The target was a DUF306 domain-containing protein from Pseudomonadaceae: MARGKTSSRCARLALVALALTLTACTSTSPPPRELAGRYELVGVVEMGSQLLLHEQGTFEAVLYYGSLDIQGRGRWAMVDGQIELSERGLRAFFDGMRLVPSGNCLLVDMDTSTGCYRRR

The starting binder was an antibody Fv, its heavy chain (HC) and light chain (LC) each numbered sequentially: VH: QVQLVQSGAEVKKPGASVKVSCKASGYDFLDHRMNWMRQAPGQGLEWMGWINPLIRATKYADKFQGRVTFTLDTSISTAYMELSRLRSDDTAVYYCARDNDDGPRTIGYWGQGTLVTVSS VL: DVVMTQSPLSLPVTLGQPASISCRSSQSLVASTGNTYLHWYLQKPGQSPQLLIYKASNRFSGVPDRFSGSGSGTDFTLKISRVEAEDVGVYYCMQGVQTPFTFGQGTKLEIK

Backbone model:
């Protein structure tokens, strides 16, 4: 069950001399503390991964594929009911960097299958 | 601005091989998959596969398995598609295309195409 | 493989009039994440395809708002509210739910 406060900012072009500019609206929520924790990727053949979501809004991740050991870190937040991982790192691998809470999983659309980051 | 520039048109005999290059610019080459498609004259589009440049993983459509090879030269941000044992029905325009920013399941930016003509 | 079927295959339209293109898939294009991987492309005469709409309803950057996409599951529609001369070309739907990624046969839009 996703819970969160939506933070919206609307962009407007201010018109006169000391006009205020509003930015485009986005649906960004603070990271829900109940989703923080350690996760392990399951359901993806030949690949392993561990994901740590900190309550403070940072994340750490590692991915193993064959002999490759790829690490990433950054920030996480809720965007439209999905977890968005921001900043550089695993983008080319997790392209889209959106995780969907569903039961015991944070679902991620991988290359040819949907992976599950399962809580541990 | 994302740009994909492909090598020039080729004329080949049956039984030969062709290697098409695709030079990328305007983004971090390792951050996005490169897809390959083809289009026979007067016909629709056919996906041939992709390569993930970060992990060097490839996926080939079954129709091309055993005849096609995707490779990279990351030092010059260039992807290559080689198709062997050419037949007359391999005559087509070949396209490289980068995934869209929303993830690997959306083909976003396309090269200009490379006509490969196979005739005796 | 997921079969993508477009209709009509030929679409003559009077300038300024609306146009509608249908795309049907042989199976659901909704992934377990809830994402719908149905995309629309336009190939103008002599050009490579260009992305118009991704994930059913999202307009790609720079695409005019007269283009809209809708649908769910297996039935999808691309609409052009008022056809302009620059809209001439072949429209393709594509599914990205599973490999091989597959395209519809194309709909040739022409000004009559």
């Amino acid at each position: 069950m996703a819970r969160g406060k939506t933070s919206s900012r609307c962009a407007r072009l201010a018109l006169v001399a000391l006009a205020l500019t509003l930015t485009a609206c986005t649906s960004t929520s603070p990271p829900p503390r109940e989703l923080a924790g350690r996760y392990e990727l399951v359901g993806v053949v030949e690949m392993g991964s561990q994901l740590l979501l900190h309550e403070q809004g940072t994340f750490e991740a590692v991915l193993y594929y064959g002999s490759l050991d790829i690490q990433g870190r950054g920030r996480w937040a809720m965007v439209d009911g999905q977890i968005e991982l921001s900043e550089r790192g695993l983008r080319a691998f997790f392209d889209g960097m959106r995780l969907v809470p569903s039961g015991n999983c944070l679902l991620v659309d991988m290359d040819t299958s949907t992976g599950c980051y399962r809580r541990r | 601005q994302v740009q994909l520039v492909q090598s020039g048109a080729e004329v080949k005999k049956p039984g030969a091989s062709v290697k098409v290059s695709c030079k990328a610019s305007g983004y971090d080459f390792l951050d996005h998959r490169m897809n390959w498609m083809r289009q026979a004259p007067g016909q629709g589009l056919e996906w041939m596969g992709w390569i993930n440049p970060l992990i060097r993983a490839t996926k080939y459509a079954d129709k091309f398995q055993g005849r096609v090879t995707f490779t990279l030269d990351t030092s010059i941000s260039t992807a290559y598609m080689e198709l062997s044992r050419l037949r007359s029905d391999d005559t087509a325009v070949y396209y490289c295309a980068r995934d869209n920013d929303d993830g690997p399941r959306t083909i976003g930016y396309w090269g200009q195409g490379t006509l490969v003509t196979v005739s005796s | 493989d997921v079969v993508m079927t477009q209709s009509p295959l030929s679409l003559p339209v009077t300038l300024g009039q609306p146009a509608s293109i249908s795309c049907r898939s042989s199976q659901s294009l909704v992934a377990s994440t809830g994402n719908t991987y149905l995309h629309w492309y336009l190939q103008k005469p002599g050009q490579s395809p260009q992305l118009l709409i991704y994930k059913a309803s999202n307009r790609f950057s720079g695409v005019p708002d007269r283009f809209s996409g809708s649908g769910s599951g297996t039935d999808f529609t691309l609409k052009i509210s008022r056809v302009e001369a620059e809209d001439v070309g072949v429209y393709y739907c594509m599914q990205g739910v599973q490999t091989p990624f597959t395209f519809g046969q194309g709909t040739k839009l022409e000004i009559k």

Every structure and binding outcome here was predicted by computer, not measured.

The first design combined HC D28→N, HC D31→I, HC D102→N and LC T99→Y. The first two aspartates had formed salt bridges with target R88, while HC D102 had grazed target G96 and LC T99 had grazed target T112. Under these mutations, predicted affinity went up, and all four were kept.

The bridges disappeared, but target R91 now lay against HC I31 and H32, paired with HC D99 and hydrogen-bonded to the binder's backbone. HC N102 bonded backbone to backbone with target G96, and LC Y99 rested on target D111 and T112, hydrogen-bonding to the aspartate. Surrounding target R91 plausibly helped, though no single mutation could take the credit.

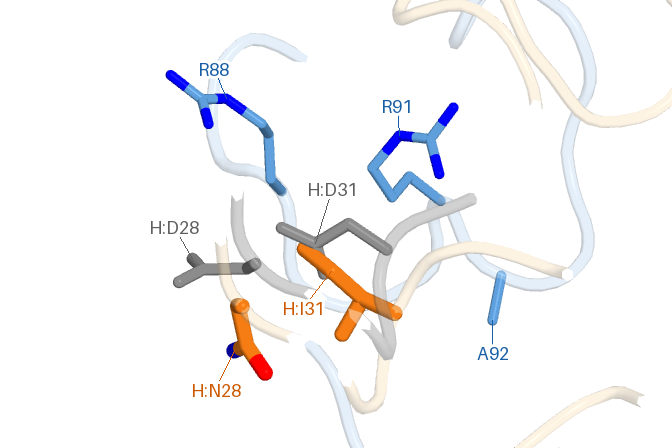
HC D31→I and D28→N near target R88, R91 and A92, with old side chains gray, new ones orange and target residues blue. These views use one predicted model apiece and draw its polar contacts as dashes; only those that persist from model to model count as bonds in the text.

Next came HC A57→T with LC Y37→R. The alanine had brushed target Y65, and the tyrosine had packed against and hydrogen-bonded to target D95 and D109. When the pair was introduced, the modelled complex was far weaker. No reliable pose emerged, so we could only suspect that arginine, despite its suitable charge, fitted less well than the ring.

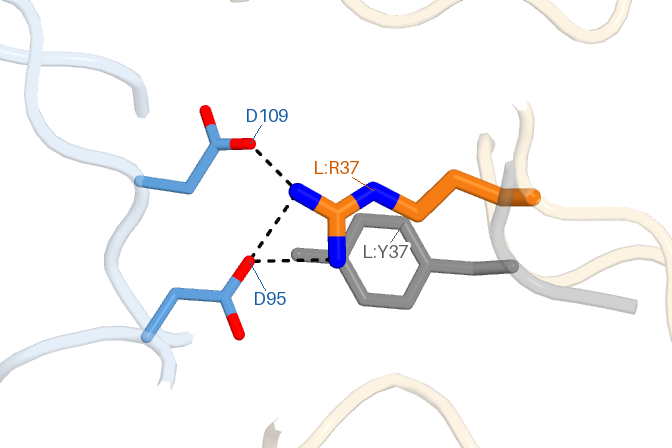
LC Y37→R beside target D95 and D109.

Then HC H32→F was paired with LC T33→K. The histidine had hydrogen-bonded to target R91; the threonine had nestled against target V100, L107 and D109, bonding to the last. Against the best design so far, this variant lost heavily on predicted affinity. It could not be placed with confidence, but phenylalanine lacks histidine's hydrogen-bonding groups, and lysine may have been too long.

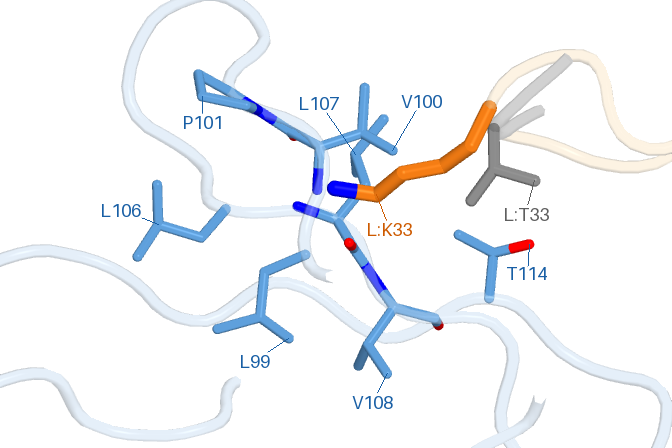
LC T33→K laid onto the earlier design's pose, near target V100, L107 and V108.

Another design brought together HC N102→F, HC G108→Y, LC A31→Y and LC Y99→E. In that order, the old residues had bonded to target G96, made no lasting contact, skimmed target D109 and covered target D111 and T112. The variant's predicted affinity decreased sharply, with no dependable structure to inspect. Repulsion between the glutamate and target D111 was one possible cause.

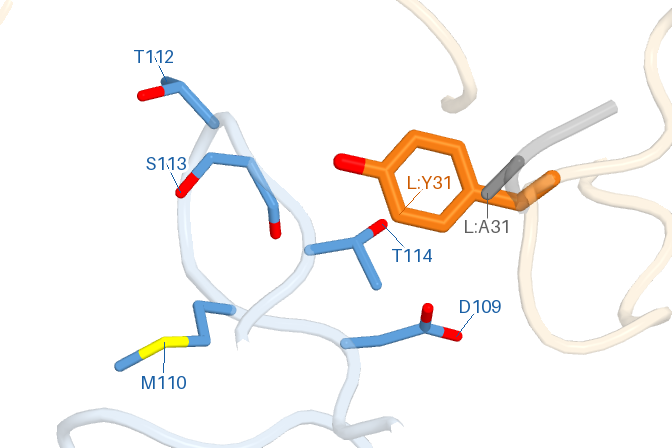
LC A31→Y near target D109, T112 and T114.

We then had HC P104→L with LC A31→Y, S32→T and T33→N. The proline had rested on target D95, and the light-chain trio had lain along target V100, L107, D109 and T114. Under this variant, the computed interaction was strongly disfavoured. Its geometry was uncertain, though three larger neighbours may have crowded the light-chain loop.

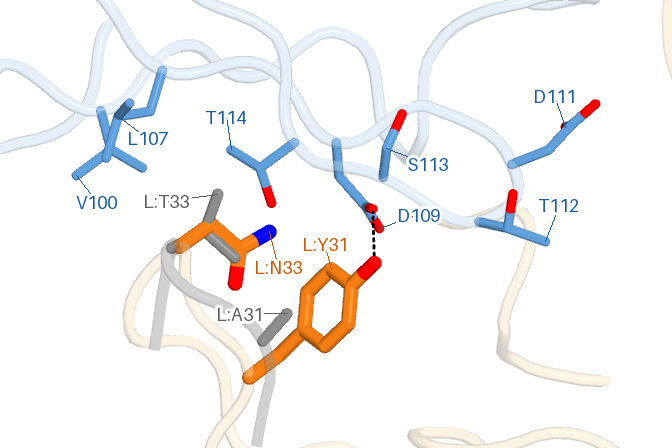
LC T33→N and A31→Y near target V100, L107, D109 and T114.

The next design carried HC R33→Y, I55→F, A57→S and D99→N. The arginine had paired with target D111 and the aspartate with target R91. The isoleucine had sat on target Y65, L68 and F93, with the alanine at that patch's edge. Under these mutations, predicted affinity went down steeply, and no trustworthy pose remained. Removing both salt bridges could have hurt, as could the bulkier phenylalanine.

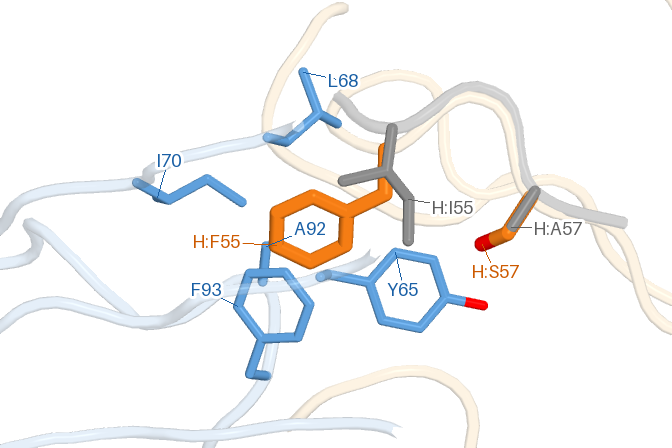
HC I55→F and A57→S laid onto the earlier design's pose, near target Y65, L68 and F93.

HC R33→H came alone, replacing the salt-bridge partner of target D111. When it was introduced, the modelled complex was weaker. The histidine only grazed target A92, and target D95 lost HC P104 while gaining a bridge to LC K55. In this setting, the shorter, largely neutral side chain apparently left too little to hold target D111.

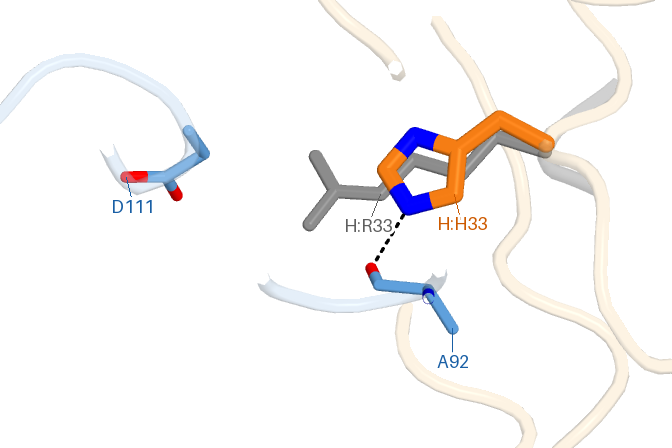
HC R33→H near target A92 and D111.

Still building on the first design, HC W50→N replaced a tryptophan that scarcely reached target D111. Against the best design so far, this variant won on predicted affinity and was carried forward. The asparagine made no persistent contact itself, but HC N52 now hydrogen-bonded to the backbone of target A92, and HC L54 packed against that alanine. Removing bulk probably let the loop settle closer.

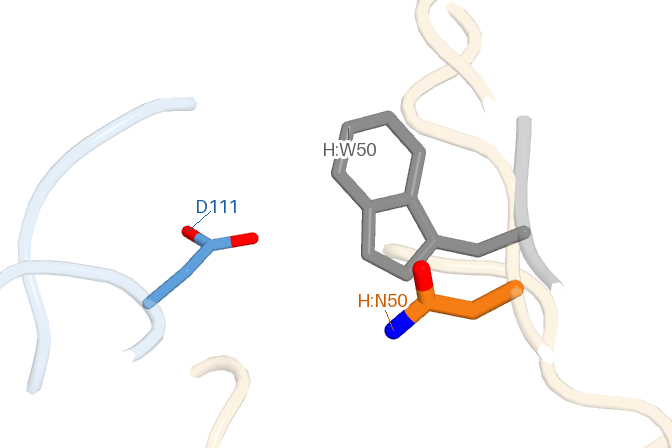
HC W50→N near target D111.

HC R105→Y changed a residue that stretched across target D95, D109, D111 and T112 and bonded to the backbone of target M110, D111 and S113. The variant's predicted affinity decreased greatly. Tyrosine kept much of the packing, but of those backbone bonds only the one to target D111 survived. A single hydroxyl presumably could not replace arginine's several donors and positive charge on this acidic surface.

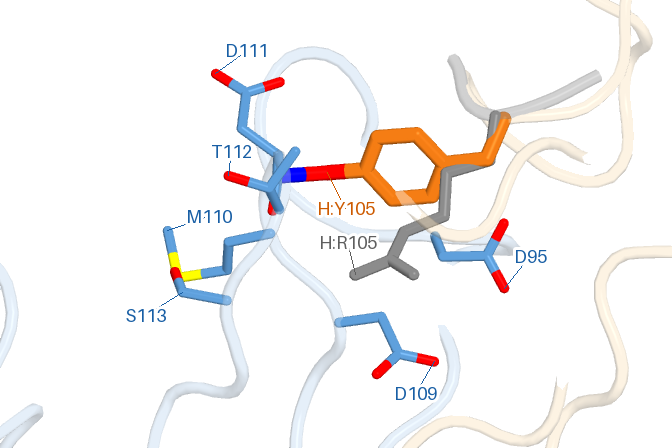
HC R105→Y among target D95, D109, M110, D111 and S113.

Next, HC G103→Y accompanied the reversion LC Y99→T. The glycine had lightly touched target R91, F94, D95 and G96, and the tyrosine had covered target D111 and T112. Under this variant, the predicted interaction was disfavoured. The new ring lay on target G96, while the threonine reached only target T112. Either the lost packing or the loss of glycine's flexibility might have been responsible.

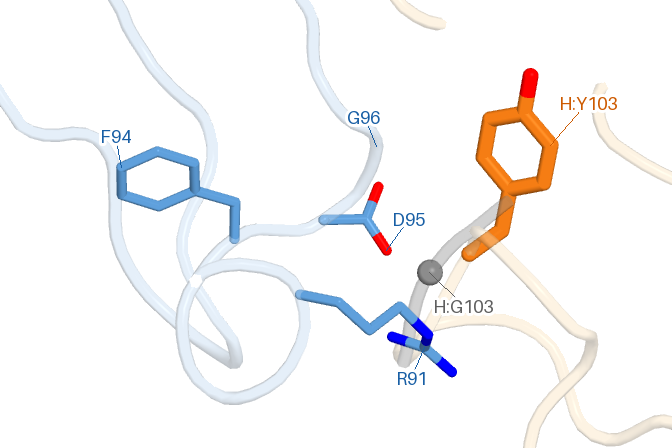
HC G103→Y near target R91, F94, D95 and G96.

HC I55→F then returned by itself, at the hydrophobic patch of target Y65, L68 and F93. Under this mutation, computed affinity went down a long way. Phenylalanine touched the same residues, but HC L54 came away from target A92. The larger ring may have displaced its neighbour.

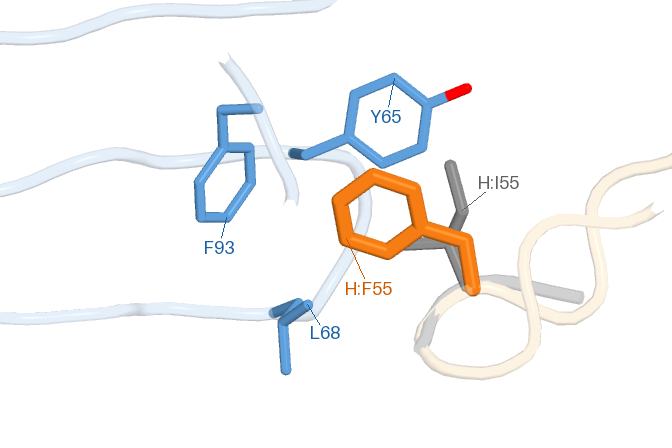
HC I55→F against target Y65, L68 and F93.

LC Y37→K replaced the tyrosine that packed and hydrogen-bonded against target D95 and D109. With the lysine introduced, the predicted complex was weaker. It formed salt bridges with both aspartates, yet HC R105 lost its packing against target D109 and D111 and its bond to target M110. A second positive charge perhaps competed with that arginine, which would also fit the earlier design containing LC Y37→R.

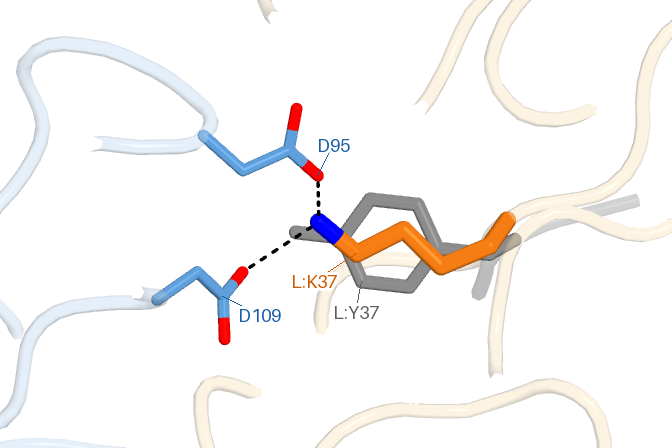
LC Y37→K beside target D95 and D109.

LC T33→K was now tried alone, where threonine touched target V100, L107 and V108 and bonded to target D109. Against the best design so far, the variant lost badly on predicted affinity. No convincing pose was found; a long, charged side chain probably could not occupy this snug, partly hydrophobic site.

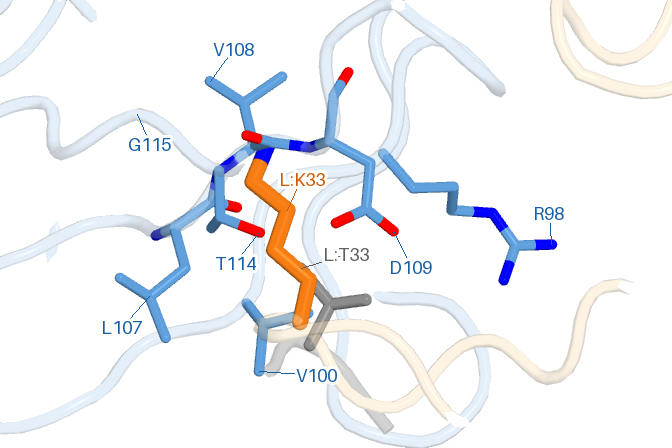
LC T33→K laid onto the earlier design's pose, near target V100, L107, V108 and D109.

Then HC R33→H was combined with LC Y99→R. The old arginine had bridged to target D111 and bonded to the backbone of target A92, and the tyrosine had lain on target D111 and T112. The variant's predicted affinity increased, and both mutations were kept.

Histidine preserved the backbone bond and packed against target D111, LC R99 rested on target T112, and HC R105 lost its packing against target D109. The new arginine may have restored positive charge nearby, although it formed no salt bridge. HC W50→N had also arrived since histidine was first tried, so either change could have made the difference.

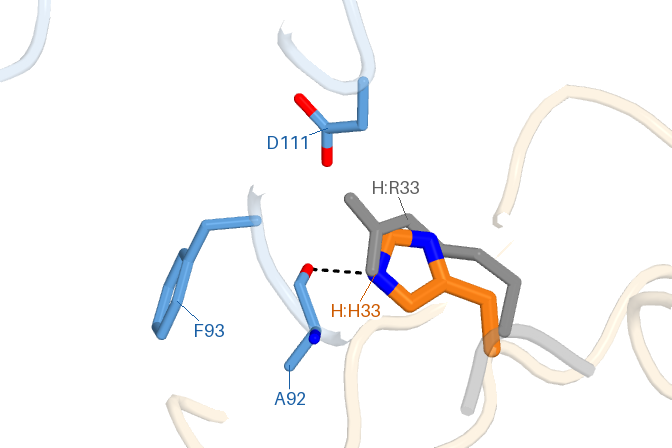
HC R33→H near target A92, F93 and D111.

HC D101→L followed, with LC A31→Y. The aspartate's backbone had bonded to target R91, and the alanine had just reached target D109 and T114. Under this variant, the modelled interaction was strongly disfavoured. The backbone bond survived and tyrosine packed against target D109, but HC H33, I55 and A57 lost contacts with target A92, L68 and Y65, respectively. Added bulk may have shifted the whole binder.

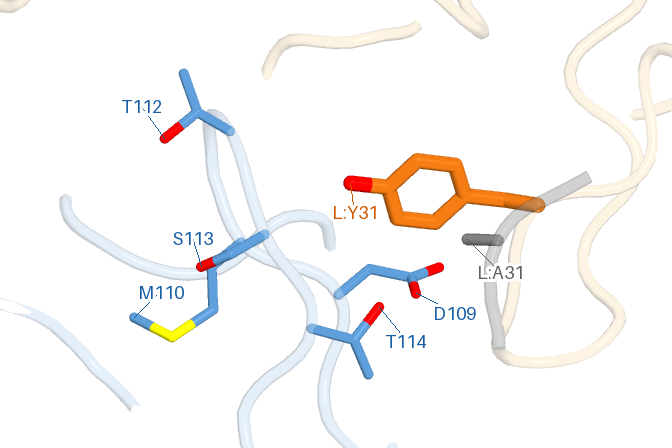
LC A31→Y beside target D109 and T114.

HC D101→L was also paired with LC T33→S, changing that same partner of target R91 and the threonine lying against target V100, L107, V108 and D109. Under these mutations, predicted affinity went down sharply. Both positions kept their hydrogen bonds, but serine lost the packing, and HC H33 and A57 lost contacts too. The missing methyl group was one suspect; the other was the loss of negative charge near target R91, shared with the previous design.

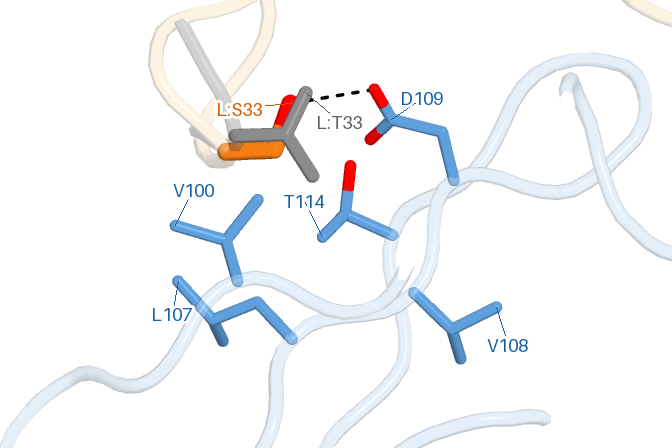
LC T33→S near target V100, L107, V108 and D109.

The best design overall, predicted to bind far better than the start, therefore carried HC D28→N, D31→I, R33→H, W50→N and D102→N, with LC T99→R: VH: QVQLVQSGAEVKKPGASVKVSCKASGYNFLIHHMNWMRQAPGQGLEWMGNINPLIRATKYADKFQGRVTFTLDTSISTAYMELSRLRSDDTAVYYCARDNDNGPRTIGYWGQGTLVTVSS VL: DVVMTQSPLSLPVTLGQPASISCRSSQSLVASTGNTYLHWYLQKPGQSPQLLIYKASNRFSGVPDRFSGSGSGTDFTLKISRVEAEDVGVYYCMQGVQRPFTFGQGTKLEIK

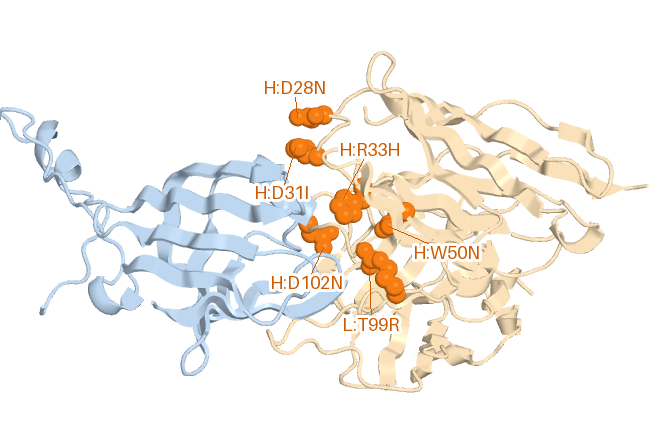
The final complex, with the target pale blue, the binder pale orange and side chains that differ from the start as orange spheres.

So what did this target want? The predictions favoured surrounding target R91 with packing from HC I31 and H32, a negative charge at HC D99, and backbone hydrogen bonds. On the hydrophobic patch around target Y65 and F93, they favoured the aliphatic HC L54 and I55, with a smaller residue than tryptophan nearby at HC 50.

Across the acidic target D95, D109 and D111, they favoured the multiple donors of HC R105 and the ring and hydroxyl of LC Y37, with the small, branched LC T33 joining a hydrogen bond to hydrophobic packing. Histidine at HC 33 was favoured only in the company of HC N50 and LC R99.

The predictions argued against phenylalanine at HC 55, tyrosine at HC 105, and lysine at LC 33 or LC 37, even where it made new salt bridges. Designs containing LC A31→Y or HC D101→L also fared consistently poorly, although neither mutation was tried alone.